# Antibody Fv design against response regulator PleD

The target was response regulator PleD from Planctomycetia.

Target sequence: MSDSTLPEGTHRILIADDNVANRELLEAYLAEIDCEIETSVDGQDTLDKIASFEPDVVLLDVMMPKLSGFEVCKQIKDNPDTSHVMVFVDVSNAFAMP

Starting Fv, numbered sequentially along each chain: VH: EVQLVESGAEVKKPGSSVKVSCKASGGSFSLHLYSWVRQAPGQGLEWMGGIFPLIGQANYAQKFQGRVTITADRSTSTVYMELSGLRSEDTAVYYCARNNLTRSLNGITLWGRGTLVTVSS VL: QSVLTQPPSASGTPGQRVTISCSGSSSNIGRRHVYWYQQLPGTAPKLLIYRNNKRPSGVPDRFSGSKSGTSASLAISGLRSEDEADYYCATQLDNPTASVFGGGTKLTVL

Computed backbone of the complex, before any changes:
């Protein structure tokens, strides 16, 4: 047992959402966690940031300009260079609940 | 030291429900994925479902869709699994398991001790 | 049937090398990292190999993993009686909360 026997890494999290309030909410949830955060505001910006920021996790909204979250997720997973990235889609609906 | 501690063993009647808890100590609860994996006596490991507590997003194996609910409580660092409509074939050890969300760790890396749920007719 | 196929049993004598195979498809092993778990009798599984061929600290180097195409393999060299256990391969799927396990291999040390 078990995570102490494994390499440590900084969590690198990309928040992909075109809504400022949603991005700020997620940033607030992450504020007390030791992680590095980047944001993106549309589907193409998200793909660009995957290359430049190299996230471990993408929190991806469905409704974004240029490319939808589903289209972005598909491109990430179909590209062998990025298929390792963990992608969670429809995140804004998860935080809309009370 | 990080540990996953499941609630104690239970004996249940057919048709009832069971809710098992898993308390995570240490670490960043919200930045891990949690899974429930069961193992019937003499059988292999069977993934039931998982949850990402940061966003509350859960997913379930098709076999259990409609019978299993997985939830997380960020304030207590606890994950729950509720299985309804219990049958004798649901007798198994139920494991809580966790993976870390870094690019170098993309699978389950930590297992709880498991809890036995016995469904007796 | 398991999505990942393992032989149900394997055996060897102390000092020998044994291998345990894990066969999958392009949708799992072909595009995802393989993990191996050891389950000693009466205990919870524990991580043996991560990311195809990496060992956690504390796992002896006589355990090794490899992956080629849609198949993976666990090798145990210098077999010891304490290696008698069940061994499972696993991958995550595209949904990162979802895991798939092989059917398990019972290793007997003769």

All structures and outcomes described here were computed predictions, not laboratory measurements.

## Mutant 1: heavy Asn100

With glycine in place of heavy Asn100, the binder roughly matched the starting design in predicted binding. This CDR-H3 asparagine had only grazed target Asp3 and His11, and the glycine only grazed target Met86. A backbone hydrogen bond between light Ser57 and target Thr5 also disappeared. The amide side chain appeared dispensable, but the replacement was not kept.

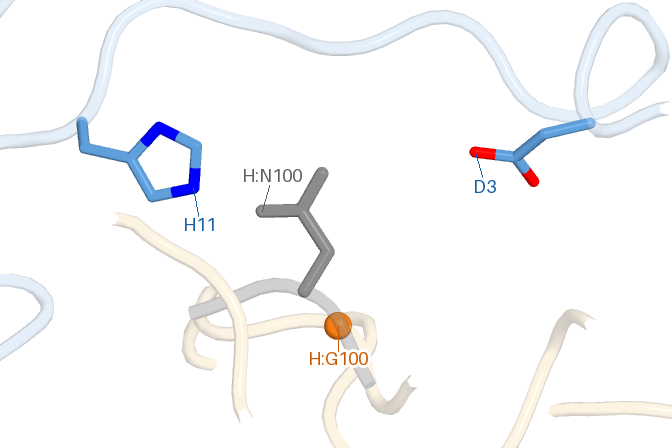
Glycine (orange) in place of heavy Asn100 (gray), with target Asp3 and His11 in blue. In every panel, a dashed line is a polar contact in that particular model; only those that persist from model to model count as bonds in the text.

## Mutant 2: heavy Ile55

The short version for leucine in place of heavy Ile55: likely no change in modelled binding. In CDR-H2, isoleucine had rested against target Phe88, Val91 and Phe95. Leucine covered the same residues and reached target Ala94, suggesting that this hydrophobic patch accepted either shape. Isoleucine stayed.

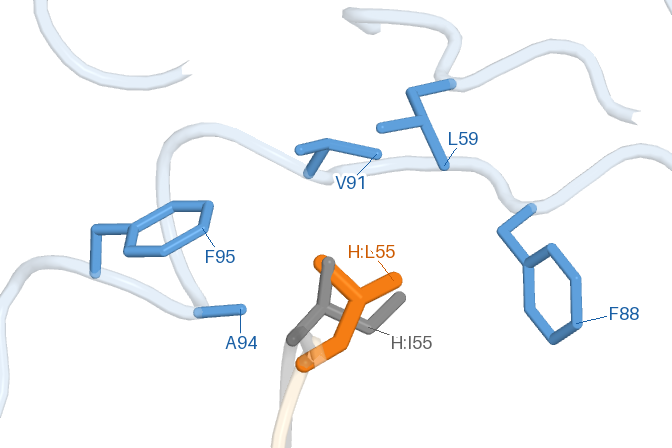
Leucine in place of heavy Ile55, with target Leu59, Phe88, Val91, Ala94 and Phe95.

## Mutant 3: light Tyr50

Tryptophan in place of light Tyr50 left the binder holding the target about as tightly in the prediction. At this framework position, both aromatic side chains lay against target Leu6 and Pro7. The larger ring found no new partner and was not carried forward.

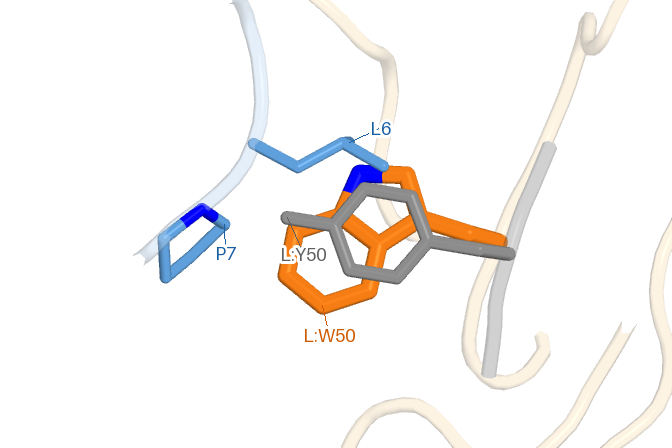
Tryptophan in place of light Tyr50, with target Leu6 and Pro7.

## Mutant 4: heavy Arg103

Tryptophan in place of heavy Arg103 was expected to weaken binding severely. Although close to the positive charge of target Arg12, this CDR-H3 arginine had formed a salt bridge with target Glu54 and hydrogen-bonded to that residue's backbone. Its own backbone had bonded to target Asp56. The mutant could not be placed reliably on the target, so its contacts were unknown. A rigid, bulky ring may have suited this polar site less than a flexible, charged chain. Arginine was retained.

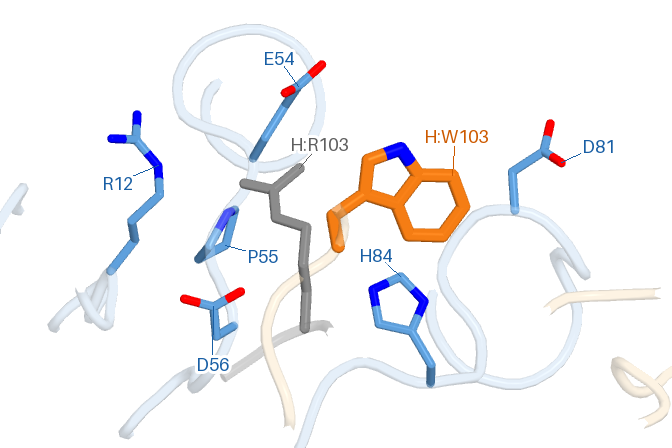
Tryptophan in place of heavy Arg103, with target Arg12, Glu54, Asp56 and His84.

## Mutant 5: heavy Phe52, Arg98, Arg103 and Leu110

With leucine in place of heavy Phe52, asparagine in place of heavy Arg98, tyrosine in place of heavy Arg103 and histidine in place of heavy Leu110, computed affinity fell steeply. Previously, the CDR-H2 phenylalanine had leaned on target Phe88. In CDR-H3, the arginines had paired with target Asp3 and Glu54 respectively, while the leucine had skimmed the target's N-terminus. No dependable binding geometry emerged. Removing charged partners for acidic target residues was a plausible cause, but no single replacement could be blamed, and all were discarded.

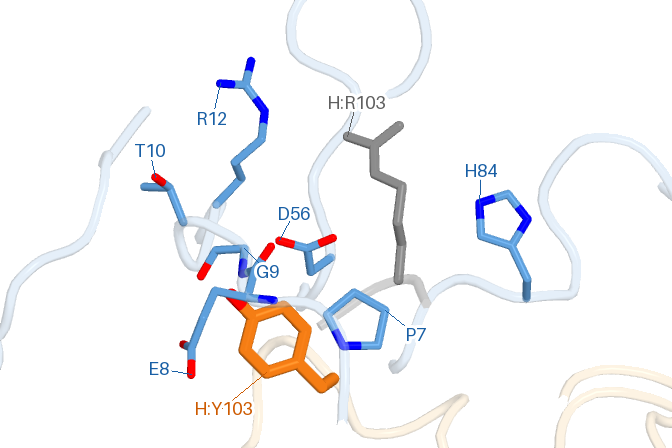
Tyrosine in place of heavy Arg103, with the mutant overlaid on the earlier pose near target Glu8, Arg12, Asp56 and His84.

## Mutant 6: heavy Asn106

Carrying leucine in place of heavy Asn106, the binder was about level with the best design so far in predicted binding. The CDR-H3 asparagine had contacted target Met86, and leucine added target His84. Heavy Leu33 also reached target Met86, while heavy Thr102 left target His11. These changes may have offset each other, and the leucine was not adopted.

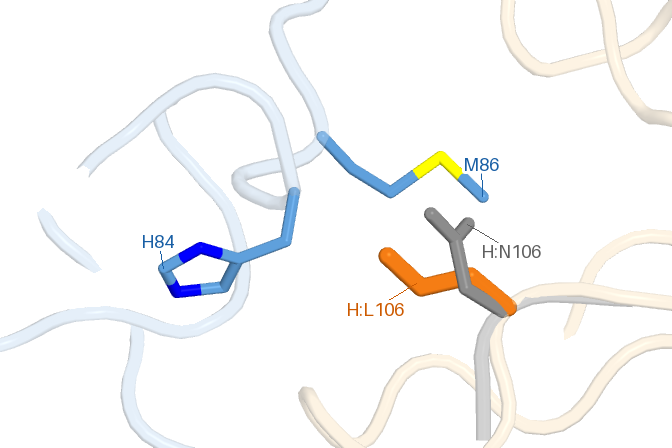
Leucine in place of heavy Asn106, with target His84 and Met86.

## Mutant 7: light Pro56

For arginine in place of light Pro56, the prediction in brief was little change in binding. The CDR-L2 proline had sat against target Leu6, whereas arginine found no lasting partner. The binder shifted, gaining a salt bridge from heavy Arg98 to target Glu8 but losing packing, including that of heavy Leu105 on target Leu6. The rearrangement looked like an even trade, and proline stayed.

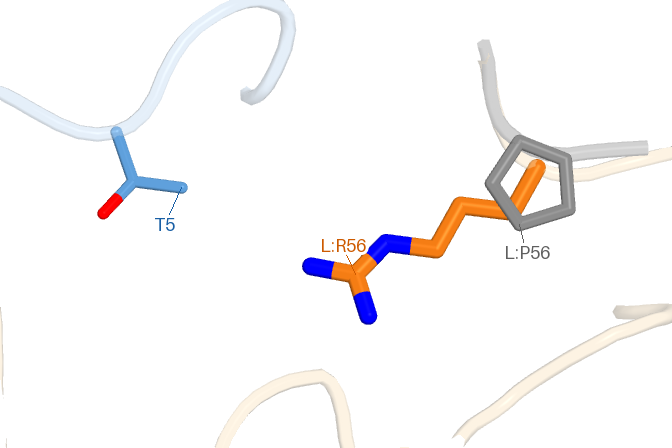
Arginine in place of light Pro56 near target Thr5, with the earlier binder overlaid on the new pose.

## Mutant 8: light Arg31

Lysine in place of light Arg31 left the modelled binding about as tight as before. Lysine preserved this CDR-L1 position's salt bridge with target Asp78, but not its hydrogen bond to the backbone of target Lys77. Heavy Arg98 and Thr109 also lost their polar links to target Asp3, apparently at little cost. The starting design remained the best so far.

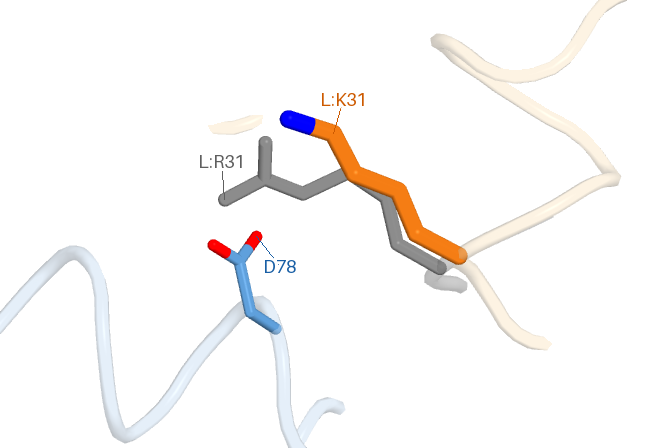
Lysine in place of light Arg31 near target Asp78, with the earlier binder overlaid on the new pose.

## Mutant 9: light Thr97

Phenylalanine in place of light Thr97 was expected to improve binding. The CDR-L3 threonine had scarcely reached target Phe88, but phenylalanine packed against it, taking over from light Pro96. The larger nonpolar surface probably covered the target's ring better. Light Asp94 and Asn95 gained contacts with target Met86 and Cys73 respectively, while light Arg31 lost its hydrogen bond to target Lys77. This mutant became the best design so far.

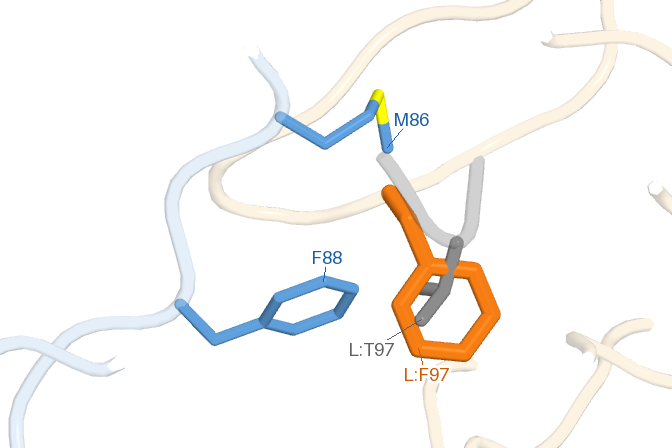
Phenylalanine in place of light Thr97, with target Met86 and Phe88.

## Mutant 10: heavy Leu31 and Arg103, light Arg31 and Arg32

With serine in place of each of heavy Leu31, heavy Arg103 and light Arg31, plus leucine in place of light Arg32, predicted affinity dropped sharply. In CDR-H1, heavy Ser31 kept the backbone hydrogen bond to target His11 and the contact with target Ile33, but lost leucine's packing against target His11 and Cys35. Heavy Ser103 kept only its backbone bond to target Asp56, giving up target Glu54 and His84. Neither new CDR-L1 residue held a consistent contact, and light Arg32's bond to the backbone of target Ser83 was gone. Shorter side chains probably stripped too much from the interface, though their effects could not be separated. None was kept.

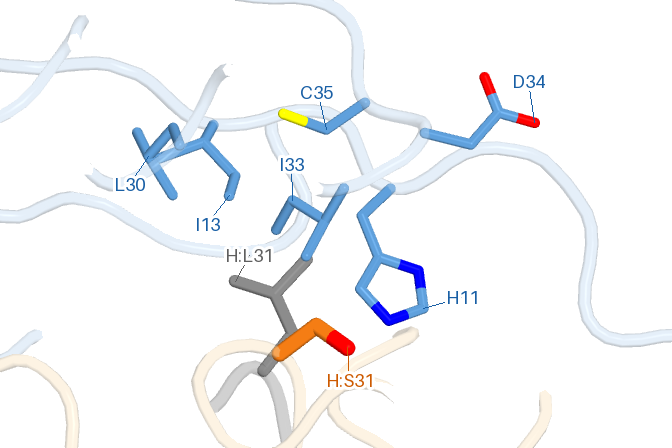
Serine in place of heavy Leu31, with target His11, Ile13, Leu30, Ile33, Asp34 and Cys35.

## Mutant 11: heavy Thr102

With lysine in place of heavy Thr102, the binder outperformed the best design so far in computed binding. The CDR-H3 threonine had simply rested on target His11. Lysine kept that contact, extended to target Gly9, hydrogen-bonded to the backbone of target Thr10 and formed a salt bridge with target Asp56. Its reach and positive tip likely suited these oxygen-rich surroundings. Heavy Arg103 gained a bond to the backbone of target Asp81 and lost its salt bridge with target Glu54, which therefore seemed inessential. Lysine was carried forward.

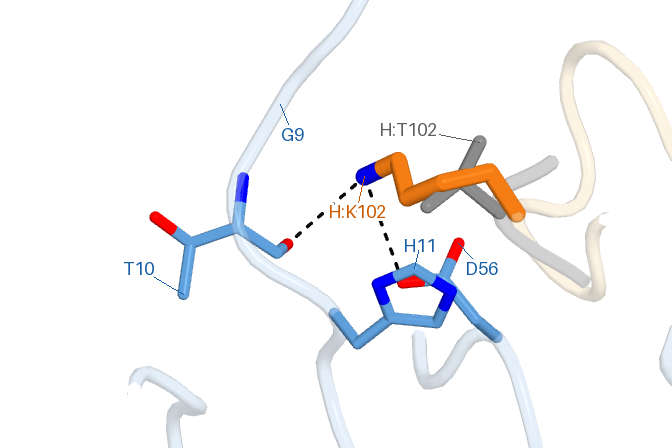
Lysine in place of heavy Thr102, with target Gly9, Thr10, His11 and Asp56.

## Mutant 12: heavy Leu31

The short version for tryptophan in place of heavy Leu31: worse predicted binding. Leucine had contacted target His11 and Ile33, and tryptophan added target Ile13 and Cys35. Elsewhere, light Arg31 regained its salt bridge with target Asp78, while light Asn95 left target Cys73. The contacts did not explain the decline, although the ring may have been too bulky to fit comfortably. Leucine stayed.

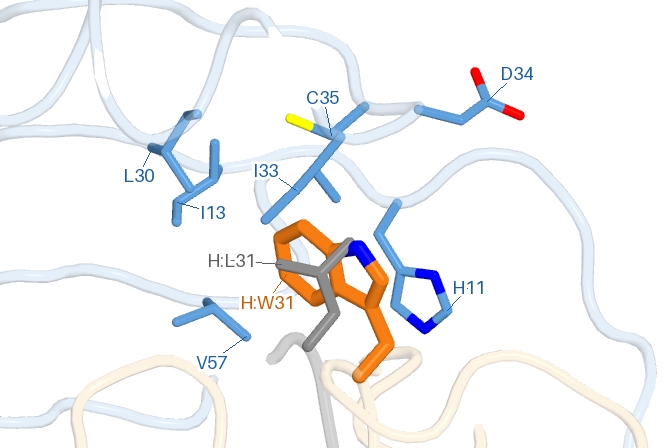
Tryptophan in place of heavy Leu31, with target His11, Ile13, Ile33 and Cys35.

## Mutant 13: heavy Ile55, Gly56, Asn100 and Leu101

Valine in place of heavy Ile55, asparagine in place of heavy Gly56, glycine in place of heavy Asn100 and isoleucine in place of heavy Leu101 together left the binder gripping the target more tightly in the prediction. In CDR-H2, valine kept target Phe88 and Val91 but released target Leu59 and Phe95, and asparagine brushed target Ala94 where glycine had lacked a stable partner. In CDR-H3, the new glycine was marginal, like its predecessor, and isoleucine exchanged target Val57 for target His11 while staying on target Met86.

The binder also moved. Heavy His32 hydrogen-bonded to target Glu8, heavy Gln57 met target Phe88, and heavy framework Arg74 bonded to the backbone of target Ala94, while heavy Arg103 let go of target Pro55 and Asp56. This repositioning may have produced the gain, but no individual replacement could be credited, and the glycine alone had been neutral earlier. All four were kept.

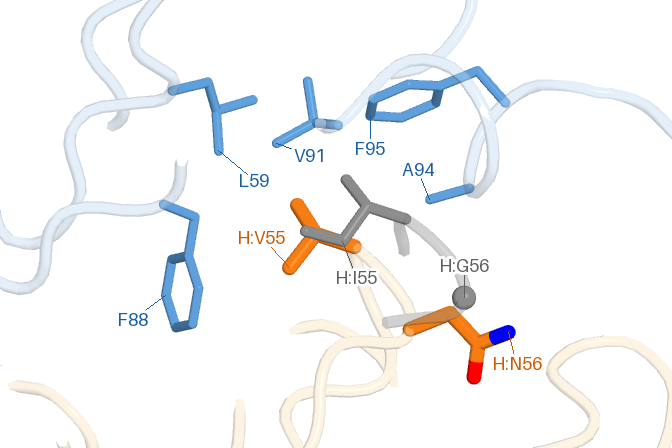
Valine in place of heavy Ile55 and asparagine in place of heavy Gly56, with target Leu59, Phe88, Val91, Ala94 and Phe95.

## Mutant 14: light Tyr50

Arginine in place of light Tyr50 was expected to weaken binding. Tyrosine had covered target Leu6, whereas arginine made no persistent contact, and heavy Thr109 also came away from that leucine. Since tryptophan had been tolerated, the site seemed to prefer an aromatic face to a charged group. The replacement was dropped.

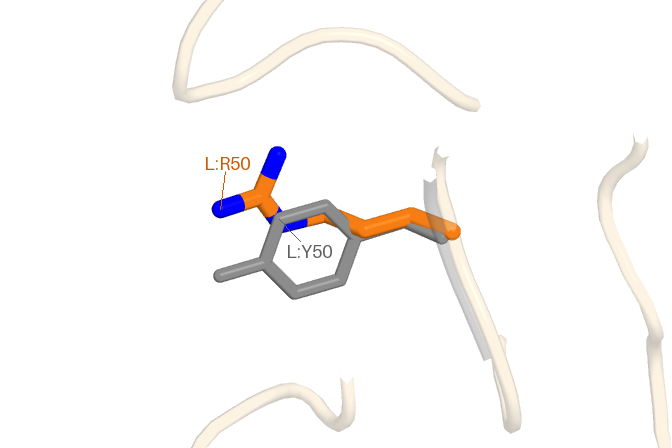
Arginine in place of light Tyr50, with the earlier binder overlaid on the new pose and no target residue near enough to draw.

## Mutant 15: heavy Val55

With arginine in place of heavy Val55, modelled affinity moved far downward. Valine had nestled against target Phe88 and Val91, but the mutant gave no trustworthy arrangement to inspect. Isoleucine, leucine and valine had all been accommodated, so a long, charged side chain probably conflicted with this hydrophobic patch. Valine was retained.

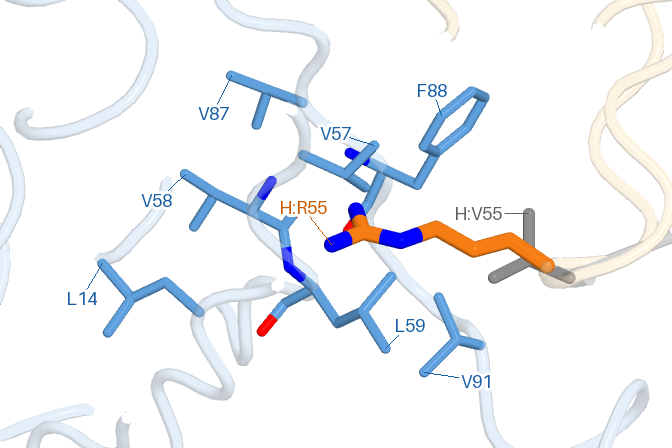
Arginine in place of heavy Val55, with the mutant overlaid on the earlier pose near target Val57, Leu59, Phe88 and Val91.

## Final design

Mutant 13 was the best overall and was predicted to bind far better than the start, with a confidently modelled interface. It carried light Phe97 and heavy Val55, Asn56, Gly100, Ile101 and Lys102.

Final sequence: VH: EVQLVESGAEVKKPGSSVKVSCKASGGSFSLHLYSWVRQAPGQGLEWMGGIFPLVNQANYAQKFQGRVTITADRSTSTVYMELSGLRSEDTAVYYCARNGIKRSLNGITLWGRGTLVTVSS VL: QSVLTQPPSASGTPGQRVTISCSGSSSNIGRRHVYWYQQLPGTAPKLLIYRNNKRPSGVPDRFSGSKSGTSASLAISGLRSEDEADYYCATQLDNPFASVFGGGTKLTVL

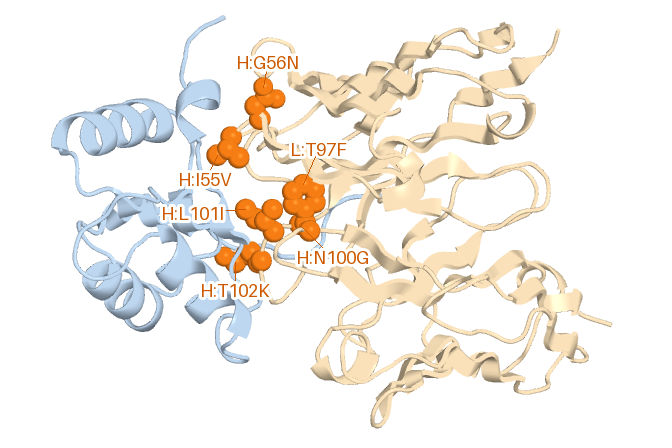
The final complex, with the target pale blue, the binder pale orange and side chains that differ from the start as orange spheres.

## What this target wanted from a binder

The predictions favored nonpolar cover for target Met86, Phe88 and Val91, supplied by aromatic light Phe97 and heavy Phe52 alongside aliphatic heavy Leu33, Val55 and Ile101. They also favored a long, positive side chain at heavy 102, reaching target Asp56 and the backbone of target Thr10. Light Phe97 and heavy Lys102 had the clearest support, since each helped as a lone replacement. Nearer the target's N-terminus, the preferred design placed an aromatic ring at light 50 against target Leu6, a medium-sized aliphatic residue at heavy 31 against target His11 and Ile33, and polar heavy His32 and Arg98 against target Glu8.

The predictions argued against arginine at heavy 55 or light 50, and against tryptophan at heavy 31 or 103. They supported keeping heavy Arg103: every mutant lacking it fared far worse, although only tryptophan was tested alone. Extra contacts did not in themselves ensure better predicted binding, and matching each side chain's size and polarity to its site appeared to matter more.